Mutations in a minibinder against a Nocardia oxidoreductase

The target is an LLM class flavin-dependent oxidoreductase from Nocardia, possibly a single domain of it: MHALGWMDPSSPTPEWDAAQVRRVARRLGYPLIWADPSSVLGLAEQVEASGADAVILPSSAHVDAITLDRLLAVVDVECAAPRVSFARWTLFGGLHR

The starting minibinder has 63 residues: SPEELKIAFERLMIRLDAYIEEKAAEAGGNPEAAEGVENAEQTRRDLTEQYERDRARLLREAQ

The site spans a helical stretch of the target, including Ala65, Ile66, Leu68, Asp69 and Leu72, and a strand with flanking loops from Pro82 to Trp89. The binder's first helix lies against that helical stretch and reaches Phe86 and Trp89, while its second meets target Ser60, Val63, Pro82 and Arg83. These structures and all the binding effects below, however plausible, are computed rather than measured. Each round mutates the working design, meaning the best so far.

Round 1. The R11K change is predicted to be neutral for binding. Arg11, on the binder's first helix, forms a salt bridge with target Asp69 and rests against Trp89. Lysine keeps the bridge, but neither it nor binder Arg15 now lies against the tryptophan, suggesting that the positive charge matters more than that packing. The working design keeps arginine.

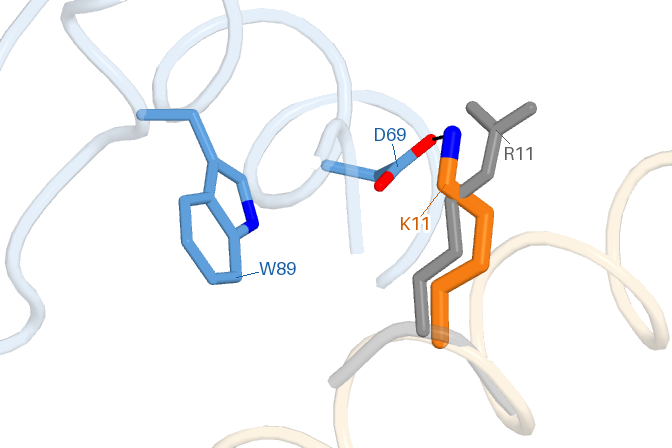
R11K beside target Asp69 and Trp89, with the old side chain gray, the new one orange and the target's residues blue. Here and below, any dashes link polar atoms that lie close in one sampled model; the text follows the consensus of the predictions, so the two can differ.

Round 2. The binder bearing A8R is expected to hold the target less well than the working design. Ala8, on the first helix, nestles against target Ala65, Ile66 and Asp69. Arginine forms a salt bridge with Asp69, and binder Glu4 gains one with target Arg70, but Arg8 loses Ala65 and brings its own positive charge near Arg70. Repulsion and a poorer fit probably outweigh the new bridges, and alanine stays.

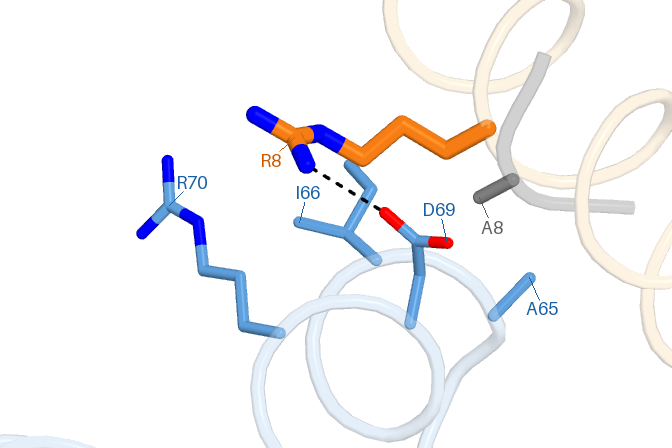
A8R with target Ala65, Ile66, Asp69 and Arg70.

Round 3. Once L5W is made, the modelled interaction is undermined. Leu5, near the start of the first helix, leans on target Ile66, as does tryptophan. Farther along, binder Arg15 loses target Leu72 while binder Thr43 gains Phe86. The bulky indole may shift how the binder sits without finding a new partner itself. Leucine is retained.

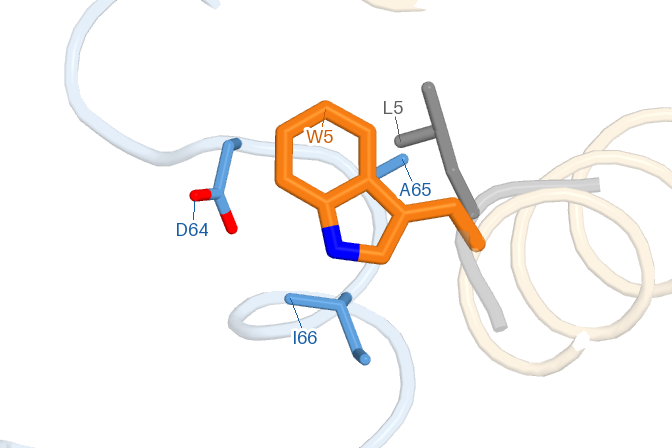
L5W with target Asp64, Ala65 and Ile66.

Round 4. For Q50A, predicted affinity is essentially unaltered. Gln50, on the second helix, hydrogen-bonds to the backbone of target Val63, whereas alanine makes no lasting contact. Binder Thr43 again picks up target Phe86. Either that compensates, or the hydrogen bond is worth little more than one to water. The mutation is not carried forward.

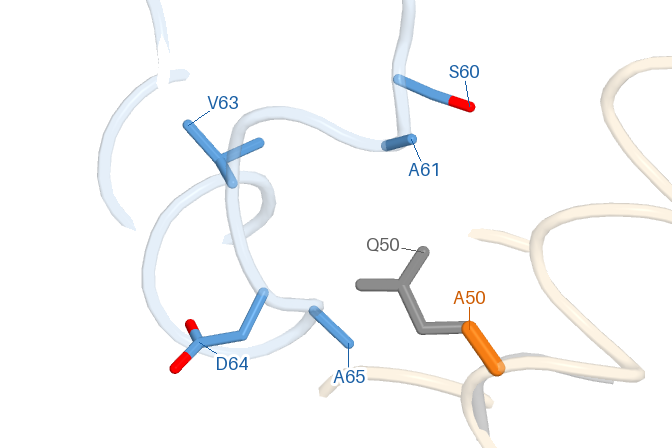
Q50A with target Ser60, Ala61, Val63, Asp64 and Ala65.

Round 5. The N39M change hurts predicted binding. Asn39, on the second helix, sits against target Pro82 and hydrogen-bonds to the backbone of Arg83. Methionine touches both residues but loses the bond, and binder Gln50 gains contact with target Ala61. This piece of target backbone seems to prefer a polar partner to extra nonpolar surface, so asparagine stays.

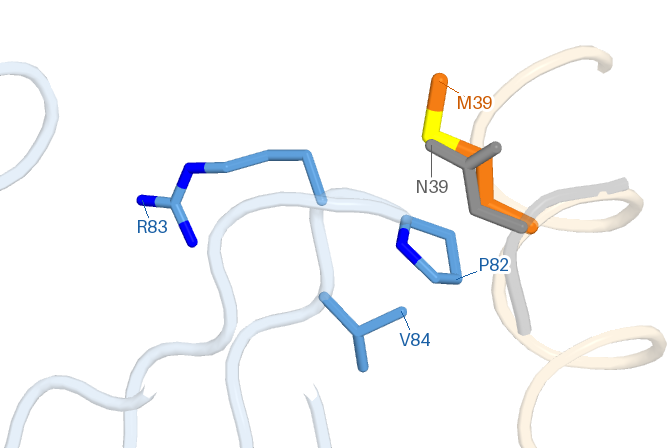
N39M with target Pro82, Arg83 and Val84.

Round 6. The binder bearing R11I is predicted to stick less well than the working design. The short, branched isoleucine only grazes target Asp69, giving up arginine's salt bridge and its contact with Trp89, and binder Arg15 comes off target Leu72. Since lysine is tolerated without touching Trp89, the missing charge is the likelier cause. Arg11 remains.

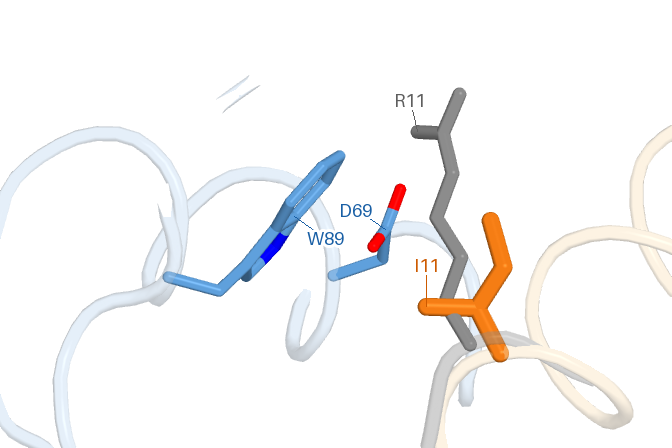
R11I with target Asp69 and Trp89.

Round 7. With R11Y/D54K in place, the computed interaction is severely undermined. Tyr11 has no stable hold on target Asp69 or Trp89. On the second helix, Asp54 only brushes target Asp64, and lysine turns that into a salt bridge; binder Thr43 also gains target Phe86. The new bridge evidently does not rescue the pair, though this round alone cannot apportion the loss. Neither mutation is kept.

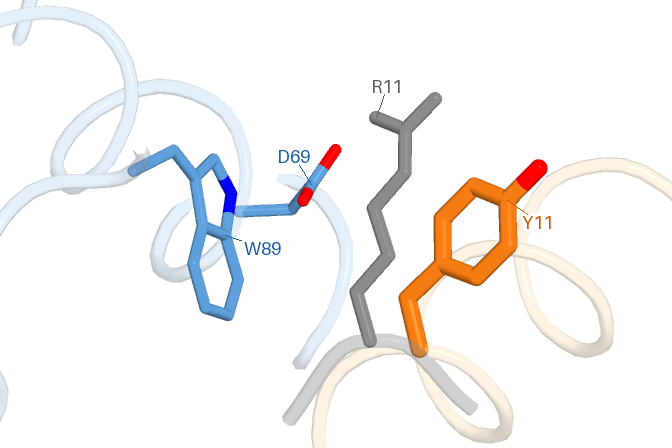
R11Y, from the double mutant, with target Asp69 and Trp89.

Round 8. For A8L/L16F, expected affinity is badly compromised. In the working design, Ala8 fits against target Ala65, Ile66 and Asp69, and Leu16, two turns along the same helix, meets Phe86. The variant cannot be placed reliably on the target, so it offers no contacts to interpret. Both side chains grow, making crowding plausible, but neither can be singled out. Both mutations are dropped.

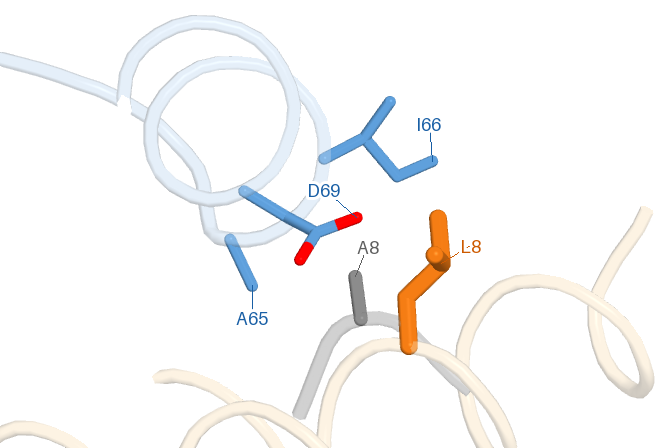
A8L with target Ala65, Ile66 and Asp69, the variant superimposed on the earlier design's pose.

Round 9. The R11Y change by itself is predicted to hurt binding. Tyrosine scarcely reaches target Asp69 and loses Trp89, although binder Thr43 gains target Phe86. As with isoleucine, losing the salt bridge probably explains the result, and arginine stays. The loss is smaller than in round 7, which suggests that D54K does additional harm, at least alongside Tyr11.

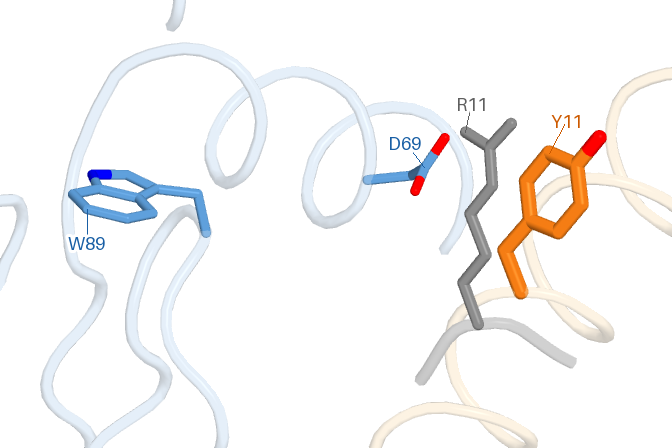
R11Y alone, with target Asp69 and Trp89.

Round 10. The binder bearing Q42R is modelled as sticking about as well as the working design. Gln42, on the second helix, just skims target Pro82. The longer arginine settles against the proline ring, and binder Thr43 gains target Phe86. The new charge finds no partner, and the added packing appears to be worth little. Glutamine is retained.

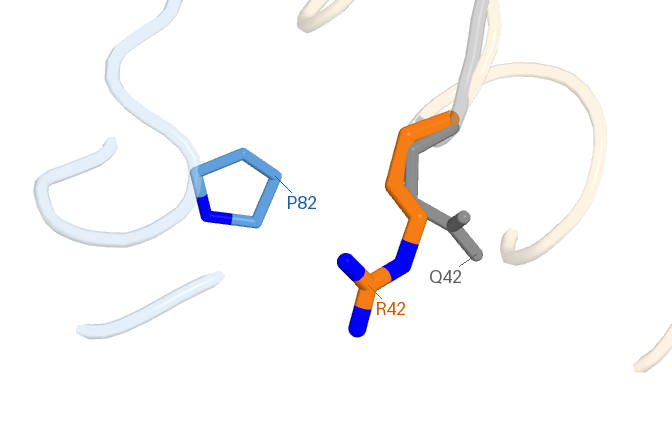
Q42R with target Pro82.

Round 11. Once A40G is made, the predicted interaction is strengthened. This second-helix position makes only glancing contact with target Val84, whether it holds alanine or glycine, so the contacts do not explain the gain. Glycine usually costs helix stability, but removing the methyl might let this helix settle more comfortably by the target strand. The A40G variant becomes the working design.

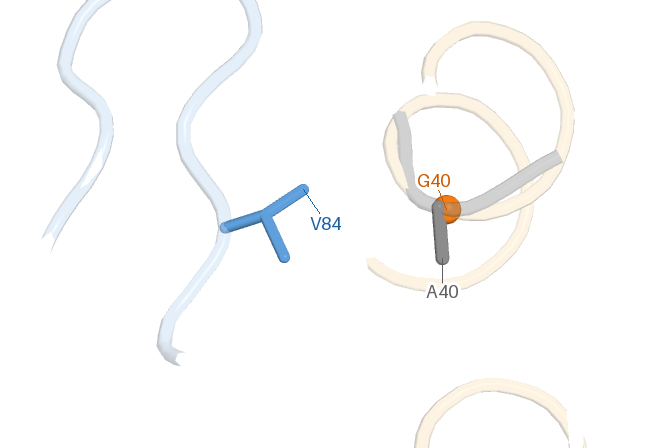
A40G with target Val84.

Round 12. For T43N, computed affinity is heavily compromised. Thr43, on the second helix, lightly touches target Ser60, Pro82, Val84 and Phe86. Asparagine hydrogen-bonds to Ser60 and presses against Val84, so the contacts alone would not suggest a loss. Perhaps stripping water from an amide in these largely nonpolar surroundings costs more than the bond repays. Threonine stays.

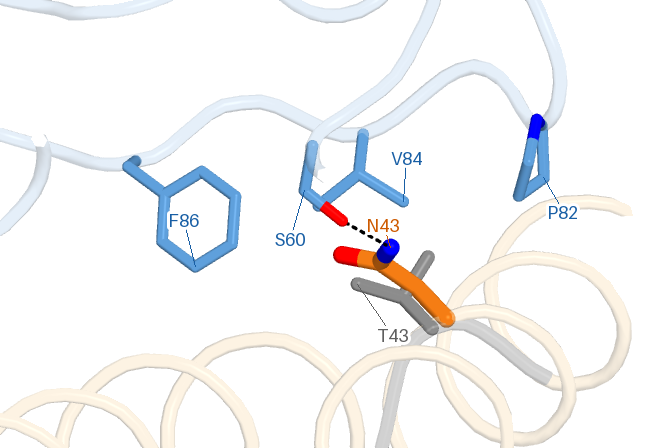
T43N with target Ser60, Pro82, Val84 and Phe86.

Round 13. The F9G change greatly hurts predicted binding. Phe9, on the first helix, has only a marginal contact with target Ala65, and glycine has no persistent one. That seems too little to account for the effect. More likely the ring supports the binder's own fold, or glycine loosens the helix beside Ala8. Phenylalanine is kept.

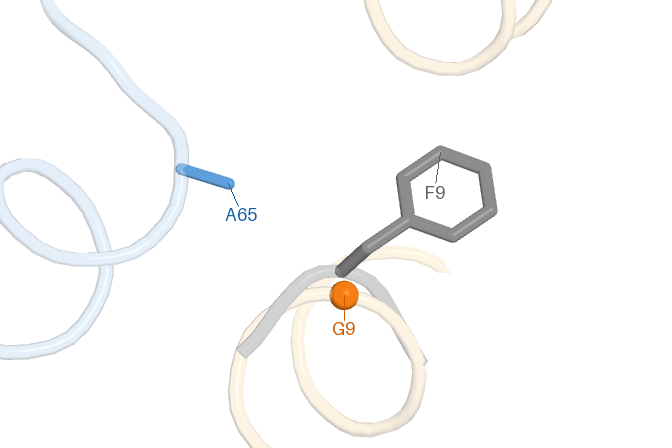
F9G with target Ala65.

Round 14. The binder bearing E38R/N39D is expected to stick better than the working design. Position 38, on the second helix, has no sustained target contact before or after. Asp39 keeps asparagine's contacts with target Pro82 and Arg83, including the backbone hydrogen bond, and binder Thr43 now rests on target Val84. A negative charge near Arg83 may help, or Arg38 may act within the binder, but the two effects cannot be separated. Both mutations join A40G in the working design.

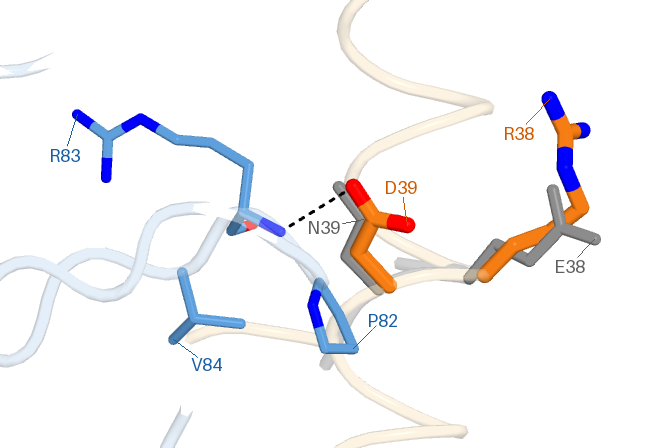
E38R/N39D with target Pro82, Arg83 and Val84.

Round 15. Once L12V is made, the modelled interaction is strengthened. Leu12, in the first helix, touches target Ala65 and Leu68. Valine keeps Leu68 and trades Ala65 for Asp69 and Phe86. Elsewhere, binder Arg11, Ile14 and Leu47 gain packing against target Asp69, Trp89 and Phe86, respectively. A shorter hydrophobic side chain may let both helices seat more closely. L12V is carried forward.

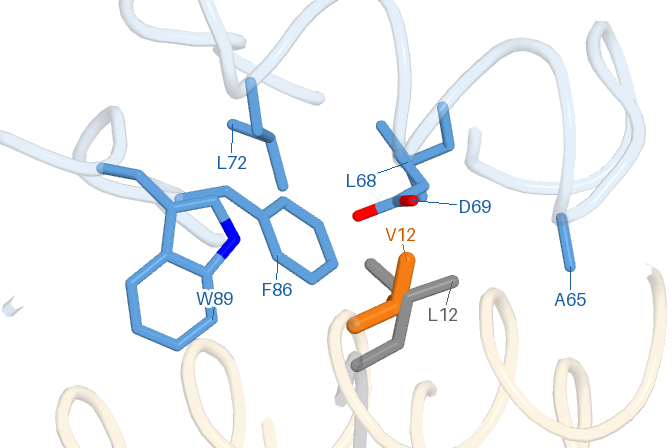
L12V with target Ala65, Leu68, Asp69, Leu72, Phe86 and Trp89.

Round 16. For Y19F, predicted affinity is about the same. In the working design, Tyr19 on the first helix lies against target Val84 and Ser85 and hydrogen-bonds to the backbone of Arg83. Phenylalanine keeps the packing and loses the bond, so the hydroxyl appears dispensable. The working design retains tyrosine.

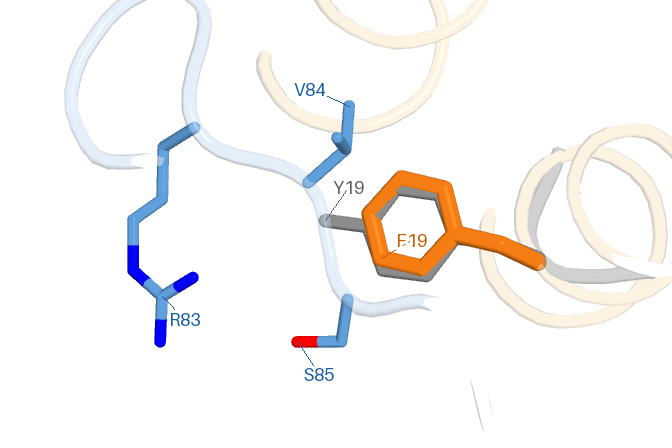
Y19F with target Arg83, Val84 and Ser85.

The best design overall carries L12V/E38R/N39D/A40G, has a confidently modelled interface and is predicted to bind far better than the start: SPEELKIAFERVMIRLDAYIEEKAAEAGGNPEAAEGVRDGEQTRRDLTEQYERDRARLLREAQ

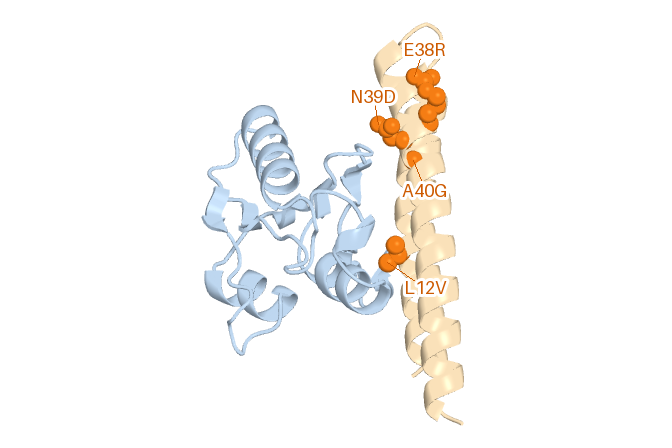
The whole final complex, with the target pale blue, the binder pale orange and the side chains that differ from the start as orange spheres.

On the binder's first helix, the predictions favor compact nonpolar side chains facing the target's helical stretch: Leu5 on Ile66, Ala8 against Ala65, Ile66 and Asp69, and Val12 reaching Leu68 and Phe86. They also favor a positive charge at position 11, arginine or lysine, to pair with target Asp69. Either tyrosine or phenylalanine serves at 19. Binder Arg15 contacts target Leu72, Ala87 and Trp89, and binder Leu16 and Leu47 meet Phe86, though none of these three is tested alone.

On the second helix, the predictions favor a short polar residue at 39 that bonds to the backbone of target Arg83, best seen as Asp39 together with Arg38, along with glycine at 40 and threonine at 43. Positions 42 and 50 tolerate the substitutions tried. The predictions argue against bulky replacements at 5 and 8, uncharged residues at 11, glycine at 9, methionine at 39, asparagine at 43 and possibly lysine at 54. At this site, a close fit appears to count for more than an added salt bridge or hydrogen bond.